# Mutating a nanobody against CutA

The target is the divalent-cation tolerance protein CutA.

Target sequence: MKLIVYCTCPDKGVAETIAEMLVERRLAACVNILPQVQSIYRWQGQIEHDDEILLLIKSDVAHFESLREAIMAQHPYDLPEIIGVPVAAGHPEYLTWITNELTKS

Starting nanobody: QVQLQESGGGLVQPGGSLRLSCAASGFTFSSHKMYWVRQAPEKGLEWVSTINSDGSTTYYKDSVKGRFTVSRDNAKNTLYLQMNSLKPEDAAQYYCATGGHGPSAFEYRGQGTQVTVSS

Co-folded model of the target and the binder:
């Protein structure tokens, strides 16, 4: 099952380091880096705004735990946001390309 | 009961230096990653630096690499930020922080200390 894995990073340098590592280790086929994402959340009764970087990571269920552990080793936060979303449908040749990139030796 | 108190802010000229301190109590300081974050007026929190629990690994925002150095003294329960070559864009309220869950990595933070860089 293919996953889009979402991971927020506090800085472009962190985002690029993680994205390059995931592709190099074949834990992701591709990573999109979306700059200037605004995170809005409640903190101690107040609404906070942070500027962050979002990674959209193309991977699968079989690689998710290794991918998660690899991110945690490189991420500056104790509890980084790492969420996988199942791909319900996709262009078949693109989904095959993801499989091939994750399984190449 | 987590208490964090920042100090060492002030007014400096561009290119100047400051050393911030953060006194910690109410938790086992040596077991926690610590963070420096900053906030300019009408802006959100901006992550600056992270140091792991034993001080062996440090992380920096790109714009401060080579200018800022984070350190900790676990015997004194104190976190430090050495800021060199200060720029006008570094002017902000600086907070030390420690984490909770999810995007609230900065769940506990102090009252902050003001850094002003004169033009």
């Amino acid at each position: 099952m293919k996953l889009i894995v979402y991971c927020t990073c506090p800085d472009k340098g962190v985002a690029e380091t993680i994205a390059e590592m995931l592709v190099e280790r074949r834990l992701a086929a591709c990573v999109n880096i979306l700059p200037q994402v605004q995170s809005i959340y409640r903190w101690q009764g107040q609404i906070e705004h942070d500027d962050e970087i979002l990674l959209l990571i193309k991977s699968d269920v079989a690689h998710f735990e290794s991918l998660r552990e690899a991110i945690m080793a490189q991420h500056p936060y104790d509890l980084p946001e790492i969420i996988g979303v199942p791909v319900a449908a996709g262009h078949p040749e693109y989904l095959t390309w993801i499989t091939n990139e994750l399984t190449k030796s | 009961q987590v208490q964090l108190q920042e100090s060492g802010g002030g007014l400096v000229q561009p290119g100047g230096s400051l050393r911030l301190s953060c006194a910690a109590s109410g938790f086992t300081f040596s077991s926690h990653k610590m963070y420096w974050v900053r906030q300019a007026p009408e802006k959100g929190l901006e992550w600056v630096s992270t140091i792991n629990s034993d001080g062996s690994t440090t992380y920096y925002k790109d714009s401060v690499k080579g200018r800022f150095t984070v350190s900790r003294d676990n015997a004194k329960n104190t976190l430090y930020l050495q800021m060199n070559s200060l720029k006008p864009e570094d002017a902000a309220q600086y907070y030390c922080a420690t984490g909770g869950h999810g995007p609230s990595a900065f769940e506990y933070r102090g009252q902050g200390t003001q850094v002003t860089v004169s033009s």

All structures and outcomes here come from computation rather than experiment.

## Tyrosine 35 to histidine, phenylalanine 106 to tyrosine, glutamate 107 to tyrosine

Do these mutations improve the nanobody's recognition of CutA? No, predicted recognition worsens.

In the starting design, our baseline, Tyr35 in the CDR1 loop and Phe106 in CDR3 rest against CutA's Tyr77, while the binder's Glu107 hydrogen-bonds through its backbone to target Trp43 and Gln44. The variant cannot be placed reliably, so contacts cannot identify the cause.

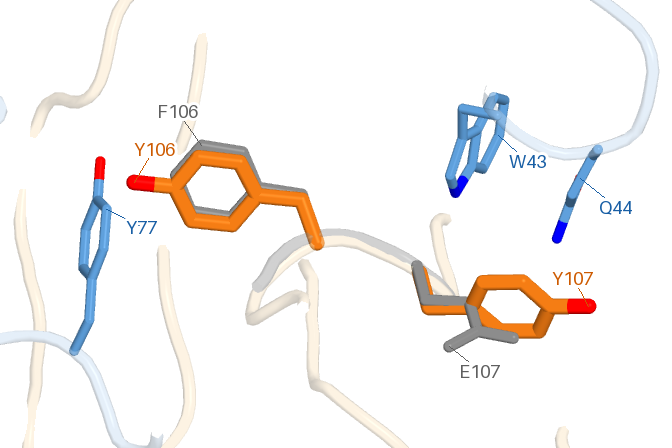
Glutamate 107 and phenylalanine 106 to tyrosine, overlaid on the baseline pose, with old side chains gray, new ones orange, and target Trp43, Gln44 and Tyr77 blue. Only one of the repeated predictions is pictured each time, with dashes for its possible hydrogen bonds; only those that persist from model to model count as bonds in the text.

## Glycine 102 to histidine, proline 103 to alanine, phenylalanine 106 to alanine

With these CDR3 mutations, would the complex be more or less stable? More stable, by prediction, so this becomes the baseline.

Gly102 only grazed the target, whereas His102 lies against CutA's Tyr41 and hydrogen-bonds to its Glu52. The binder's Ala103 gains backbone hydrogen bonds to target Asp50 and Tyr77, and Ala106 trades ring packing for a backbone bond to target Trp43. The loop may fit more closely, though no single mutation can be credited.

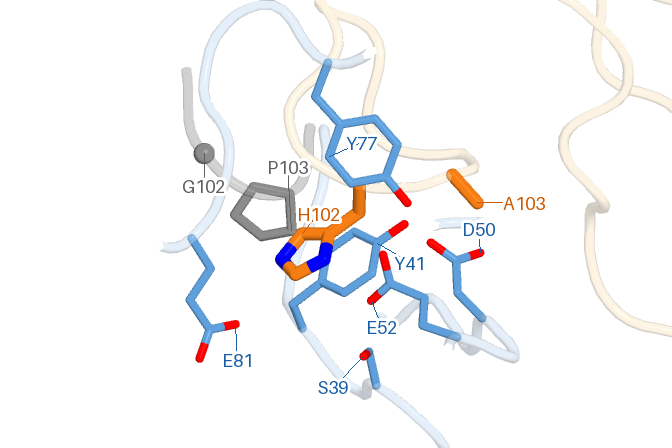
Glycine 102 to histidine and proline 103 to alanine near target Tyr41, Asp50 and Glu52, with the old binder overlaid on the new pose.

## Lysine 33 to threonine, alanine 103 to valine, glutamate 107 to tryptophan

Does this variant gain or lose affinity? It loses a great deal of predicted affinity.

The baseline's Lys33, in CDR1, reaches the backbone of target His75 and Tyr77. Threonine may be too short for that, or the bulkier CDR3 residues may crowd the interface, but there is no dependable pose to check.

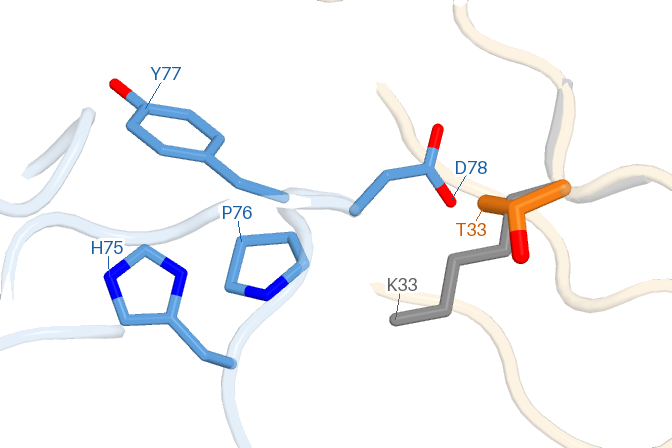
Lysine 33 to threonine, overlaid on the baseline pose beside target His75 through Asp78.

## Alanine 103 to serine

After alanine 103 to serine, does binding go down? Yes, it is predicted to fall.

The binder's Ala103 made backbone hydrogen bonds to target Asp50 and Tyr77, both of which serine merely brushes. Its hydroxyl may unsettle this stretch of CDR3 without finding a partner.

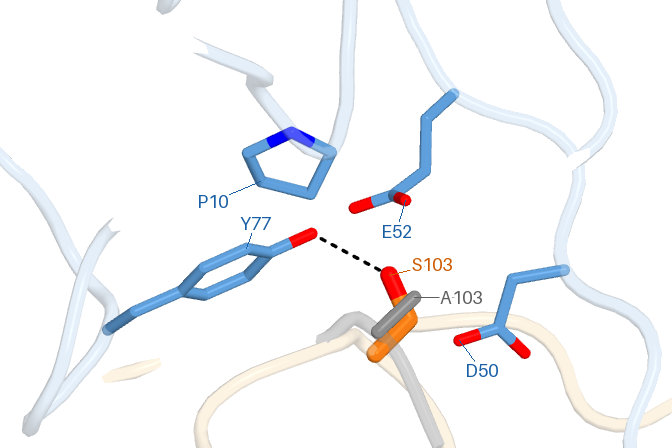
Alanine 103 to serine near target Asp50, Glu52 and Tyr77.

## Tyrosine 59 to threonine, glycine 99 to alanine, alanine 106 to serine

Does this combination improve recognition? No, computed recognition is far worse.

In the baseline, CDR2's Tyr59 covers target Gln74 through Pro76, while the backbones of CDR3's Gly99 and Ala106 bond to target Asp78 and Trp43, respectively. No convincing pose emerges for the variant. Position 99 may lack room for a side chain, but that mutation is not isolated.

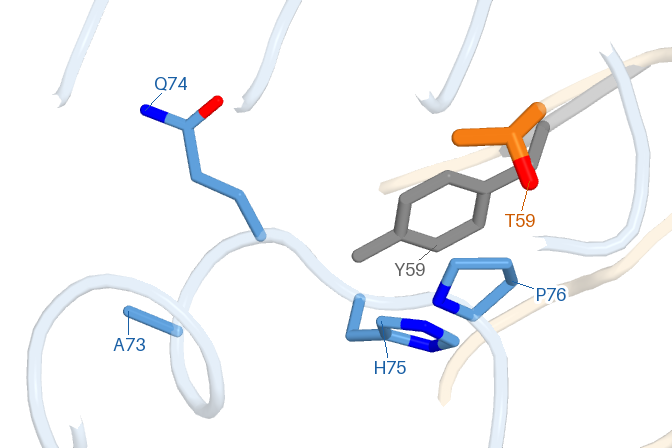
Tyrosine 59 to threonine, overlaid on the baseline pose beside target Gln74, His75 and Pro76.

## Tyrosine 59 to threonine, histidine 101 to methionine

Would this pair make the complex more or less stable? Far more stable in the model, and both mutations carry forward.

Thr59 gives up most of the tyrosine's contact, so that CDR2 ring appears dispensable. In CDR3, Met101 meets target Trp43 and Leu79 as histidine did, but its flexible, nonpolar chain plausibly suits those greasy neighbours better. Either mutation could be responsible.

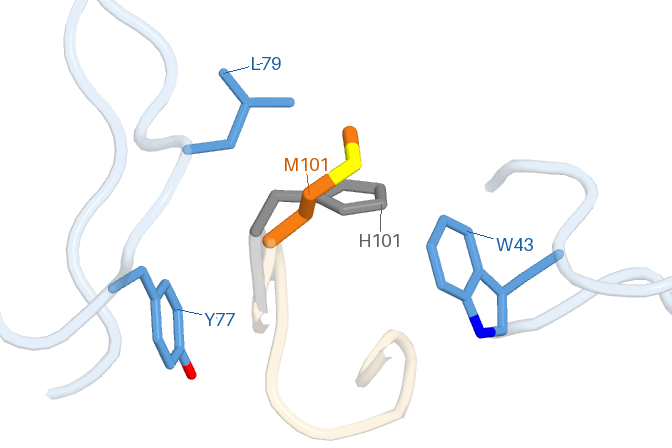
Histidine 101 to methionine beside target Trp43, Tyr77 and Leu79.

## Lysine 33 to arginine, glycine 100 to leucine, alanine 103 to glycine

Is affinity gained or lost with this variant? Predicted affinity is lost.

On the binder, Arg33 adds a hydrogen bond to the backbone of target Pro76, Leu100 adds packing against target Tyr77, and Gly103 keeps its backbone bond. These contacts do not explain the loss, though glycine could loosen CDR3.

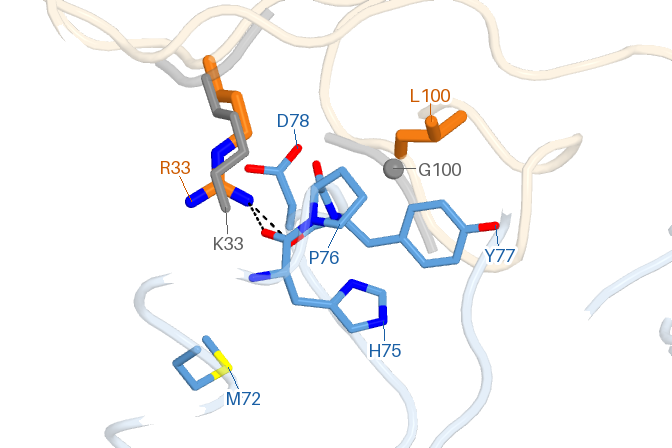
Lysine 33 to arginine and glycine 100 to leucine near target His75 through Asp78.

## Threonine 50 to isoleucine, glycine 99 to asparagine

Does binding drop after these two mutations? Yes, modelled binding drops sharply, leaving no trustworthy pose.

Isoleucine lacks the hydroxyl with which CDR2's Thr50 bonds to the backbone of target Pro76. Asparagine adds bulk where CDR3's backbone meets target Asp78, which again may mean crowding at position 99.

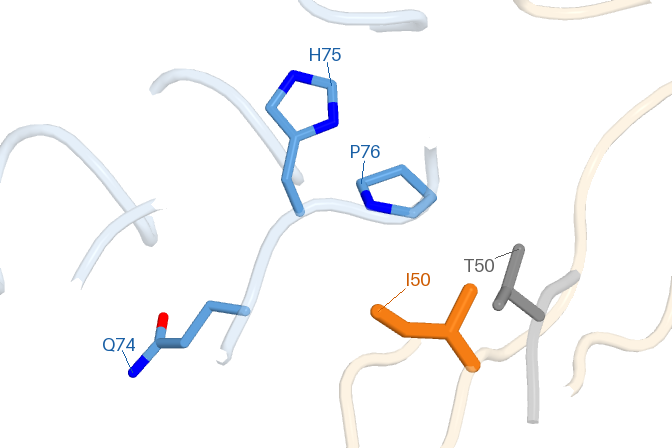
Threonine 50 to isoleucine beside target Gln74, His75 and Pro76.

## Glycine 100 to leucine

Does glycine 100 to leucine alone improve recognition? Yes, predicted recognition improves, and Leu100 joins the baseline.

Leucine keeps glycine's backbone hydrogen bonds to target Asp78 and Leu79 and adds a nonpolar side chain against target Tyr77, a likely source of the gain. The binder's Tyr35 picks up a bond to the target backbone, while its Lys33 and Thr50 lose theirs. The earlier setback involving Leu100 therefore probably came from Arg33, Gly103 or both.

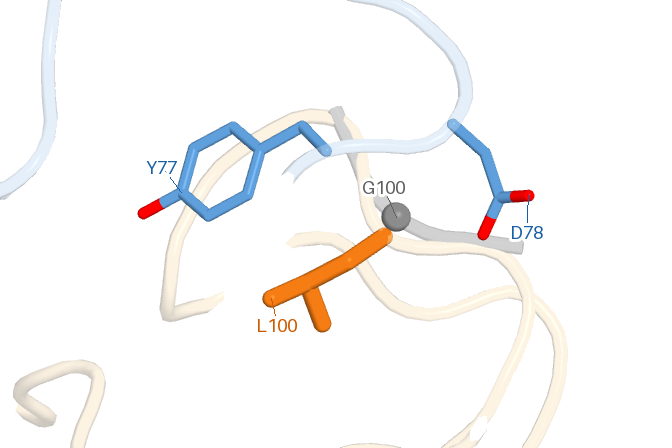
Glycine 100 to leucine beside target Tyr77 and Asp78.

## Tyrosine 35 to histidine, threonine 50 to valine, alanine 105 to leucine

If these went into the binder, would the complex be more or less stable? It is expected to be less stable.

In CDR1, His35 still bonds to target Asp78 but loses tyrosine's packing and its bonds to the target backbone, perhaps through shorter reach. CDR2's Val50 stays against target Pro76, while CDR3's Leu105 loses a backbone bond to target Tyr41.

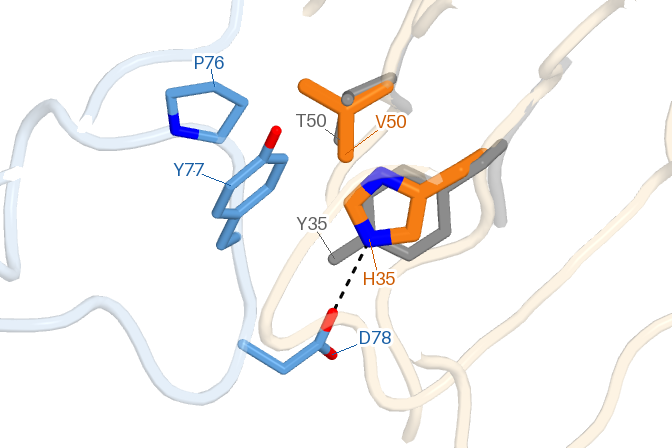
Tyrosine 35 to histidine and threonine 50 to valine near target Pro76, Tyr77 and Asp78.

## Methionine 101 to tyrosine, histidine 102 to tyrosine

Does this double tyrosine variant gain or lose affinity? It loses computed affinity heavily.

Both CDR3 rings find contacts, Tyr101 with target Trp43 and Leu79, and Tyr102 with target Ser39, Tyr41 and Glu52. However, the binder's hydrogen bonds from His102 to target Glu52 and from Leu100 to target Leu79 disappear. Larger rings seem a poor exchange for them.

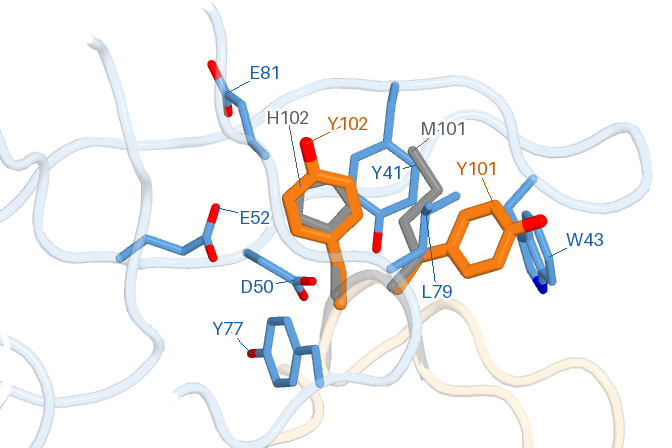
Methionine 101 and histidine 102 to tyrosine among target Tyr41, Trp43, Glu52 and Leu79.

## Threonine 50 to serine, leucine 100 to valine, serine 104 to aspartate

Does binding decline with this trio? Yes, the predicted decline is steep, and the variant's placement is uncertain.

CDR3's Ser104 sits against target Glu48 and hydrogen-bonds to target Asp50, so aspartate there could be repelled by both acids. Shortening binder residues 50 and 100 may also cost packing.

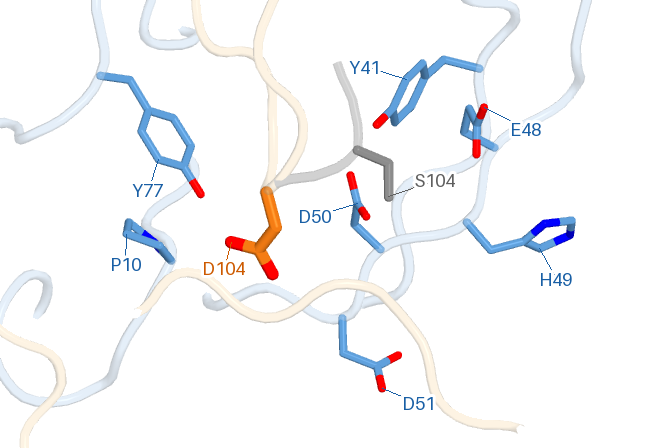
Serine 104 to aspartate, overlaid on the baseline pose near target Glu48 and Asp50.

## Methionine 101 to isoleucine, alanine 103 to proline

Do these CDR3 mutations improve recognition? No, predicted recognition is about the same, and the baseline stays.

Ile101 preserves methionine's nonpolar contact with target Trp43 and Leu79. Pro103 settles against target Asp50 and Glu52, but the binder's Leu100 loses a backbone bond, so gains and losses may cancel.

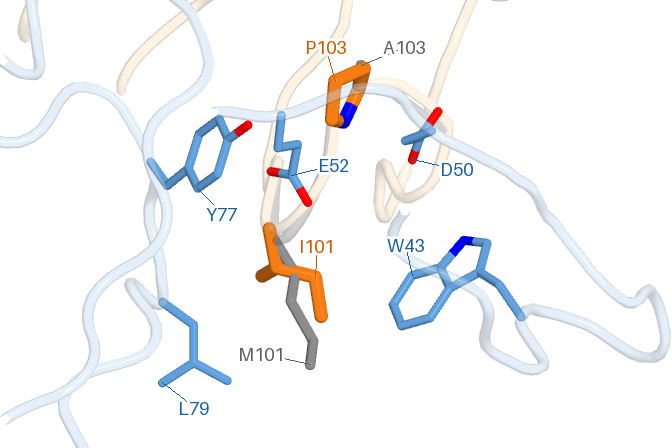
Methionine 101 to isoleucine and alanine 103 to proline near target Trp43, Asp50, Glu52 and Leu79.

## Histidine 102 to arginine

Would histidine 102 to arginine leave the complex more or less stable? Far less stable, according to the prediction.

Arginine might seem a natural partner for target Glu52, yet the model finds no reliable pose. Histidine's compact ring probably fits this CDR3 site better, touching target Tyr41 while bonding to the acid.

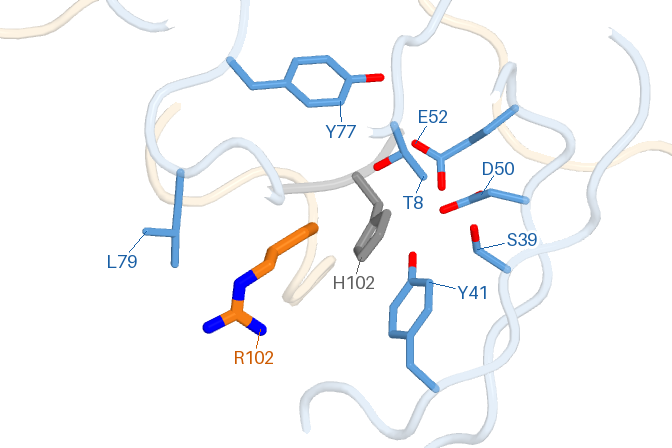
Histidine 102 to arginine, overlaid on the baseline pose near target Tyr41 and Glu52.

## Glutamate 107 to aspartate

Does the glutamate 107 to aspartate variant gain or lose affinity? It suffers a large predicted loss.

CDR3's Glu107 bonds to target Gln44 through its backbone, whereas Asp107 makes no lasting contact. Aspartate may favor another loop shape, but one lost bond hardly explains so large an effect.

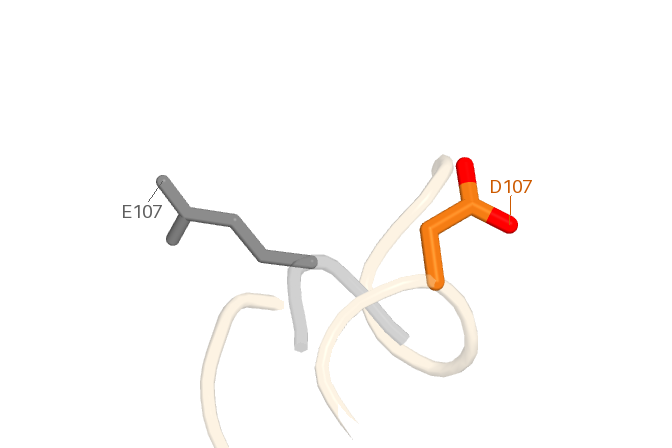
Glutamate 107 to aspartate, with the old binder overlaid on the new pose and no target residue close enough to draw.

## Tyrosine 35 to tryptophan, leucine 100 to tyrosine, alanine 106 to serine

After these mutations, does binding go down? Yes, modelled binding falls a long way.

CDR1's Trp35 loses tyrosine's contacts with target Tyr77 and Asp78. In CDR3, Tyr100 leaves target Tyr77 for Trp43 and Leu79, while Ser106 keeps its backbone bond. Framework Trp47 also loses target Tyr77, suggesting that uncovering this ring is costly.

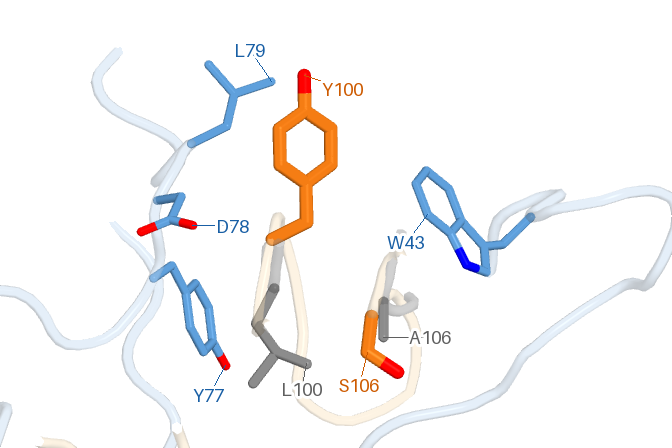
Leucine 100 to tyrosine and alanine 106 to serine near target Trp43, Tyr77 and Leu79.

## What CutA wants from a binder

The best design is predicted to bind far better than the start. It carries tyrosine 59 to threonine, glycine 100 to leucine, histidine 101 to methionine, glycine 102 to histidine, proline 103 to alanine and phenylalanine 106 to alanine.

Final sequence: QVQLQESGGGLVQPGGSLRLSCAASGFTFSSHKMYWVRQAPEKGLEWVSTINSDGSTTTYKDSVKGRFTVSRDNAKNTLYLQMNSLKPEDAAQYYCATGLMHASAAEYRGQGTQVTVSS

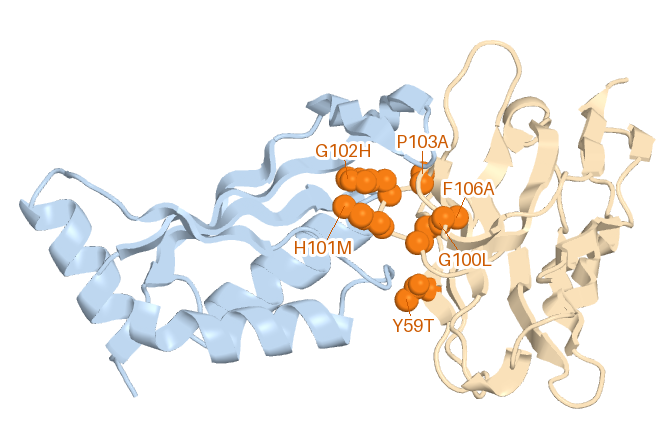
The final complex, with CutA pale blue, the nanobody pale orange and its mutated side chains as orange spheres.

The predictions favor surrounding target Tyr77 with the binder's Tyr35, Trp47 and Leu100, while CDR3's backbone bonds to target Asp78, Leu79, Trp43 and Gln44. They favor a nonpolar residue at binder position 101, histidine at 102 facing target Tyr41 and Glu52, and glutamate over aspartate at 107. Framework Lys61, never varied, forms a salt bridge with target Asp11.

They disfavor arginine at binder position 102 and serine at 103. Less certainly, since these mutations came in groups, they argue against replacing the binder's Tyr35 or Gly99, putting tyrosines at 100 through 102, or placing an acid at 104.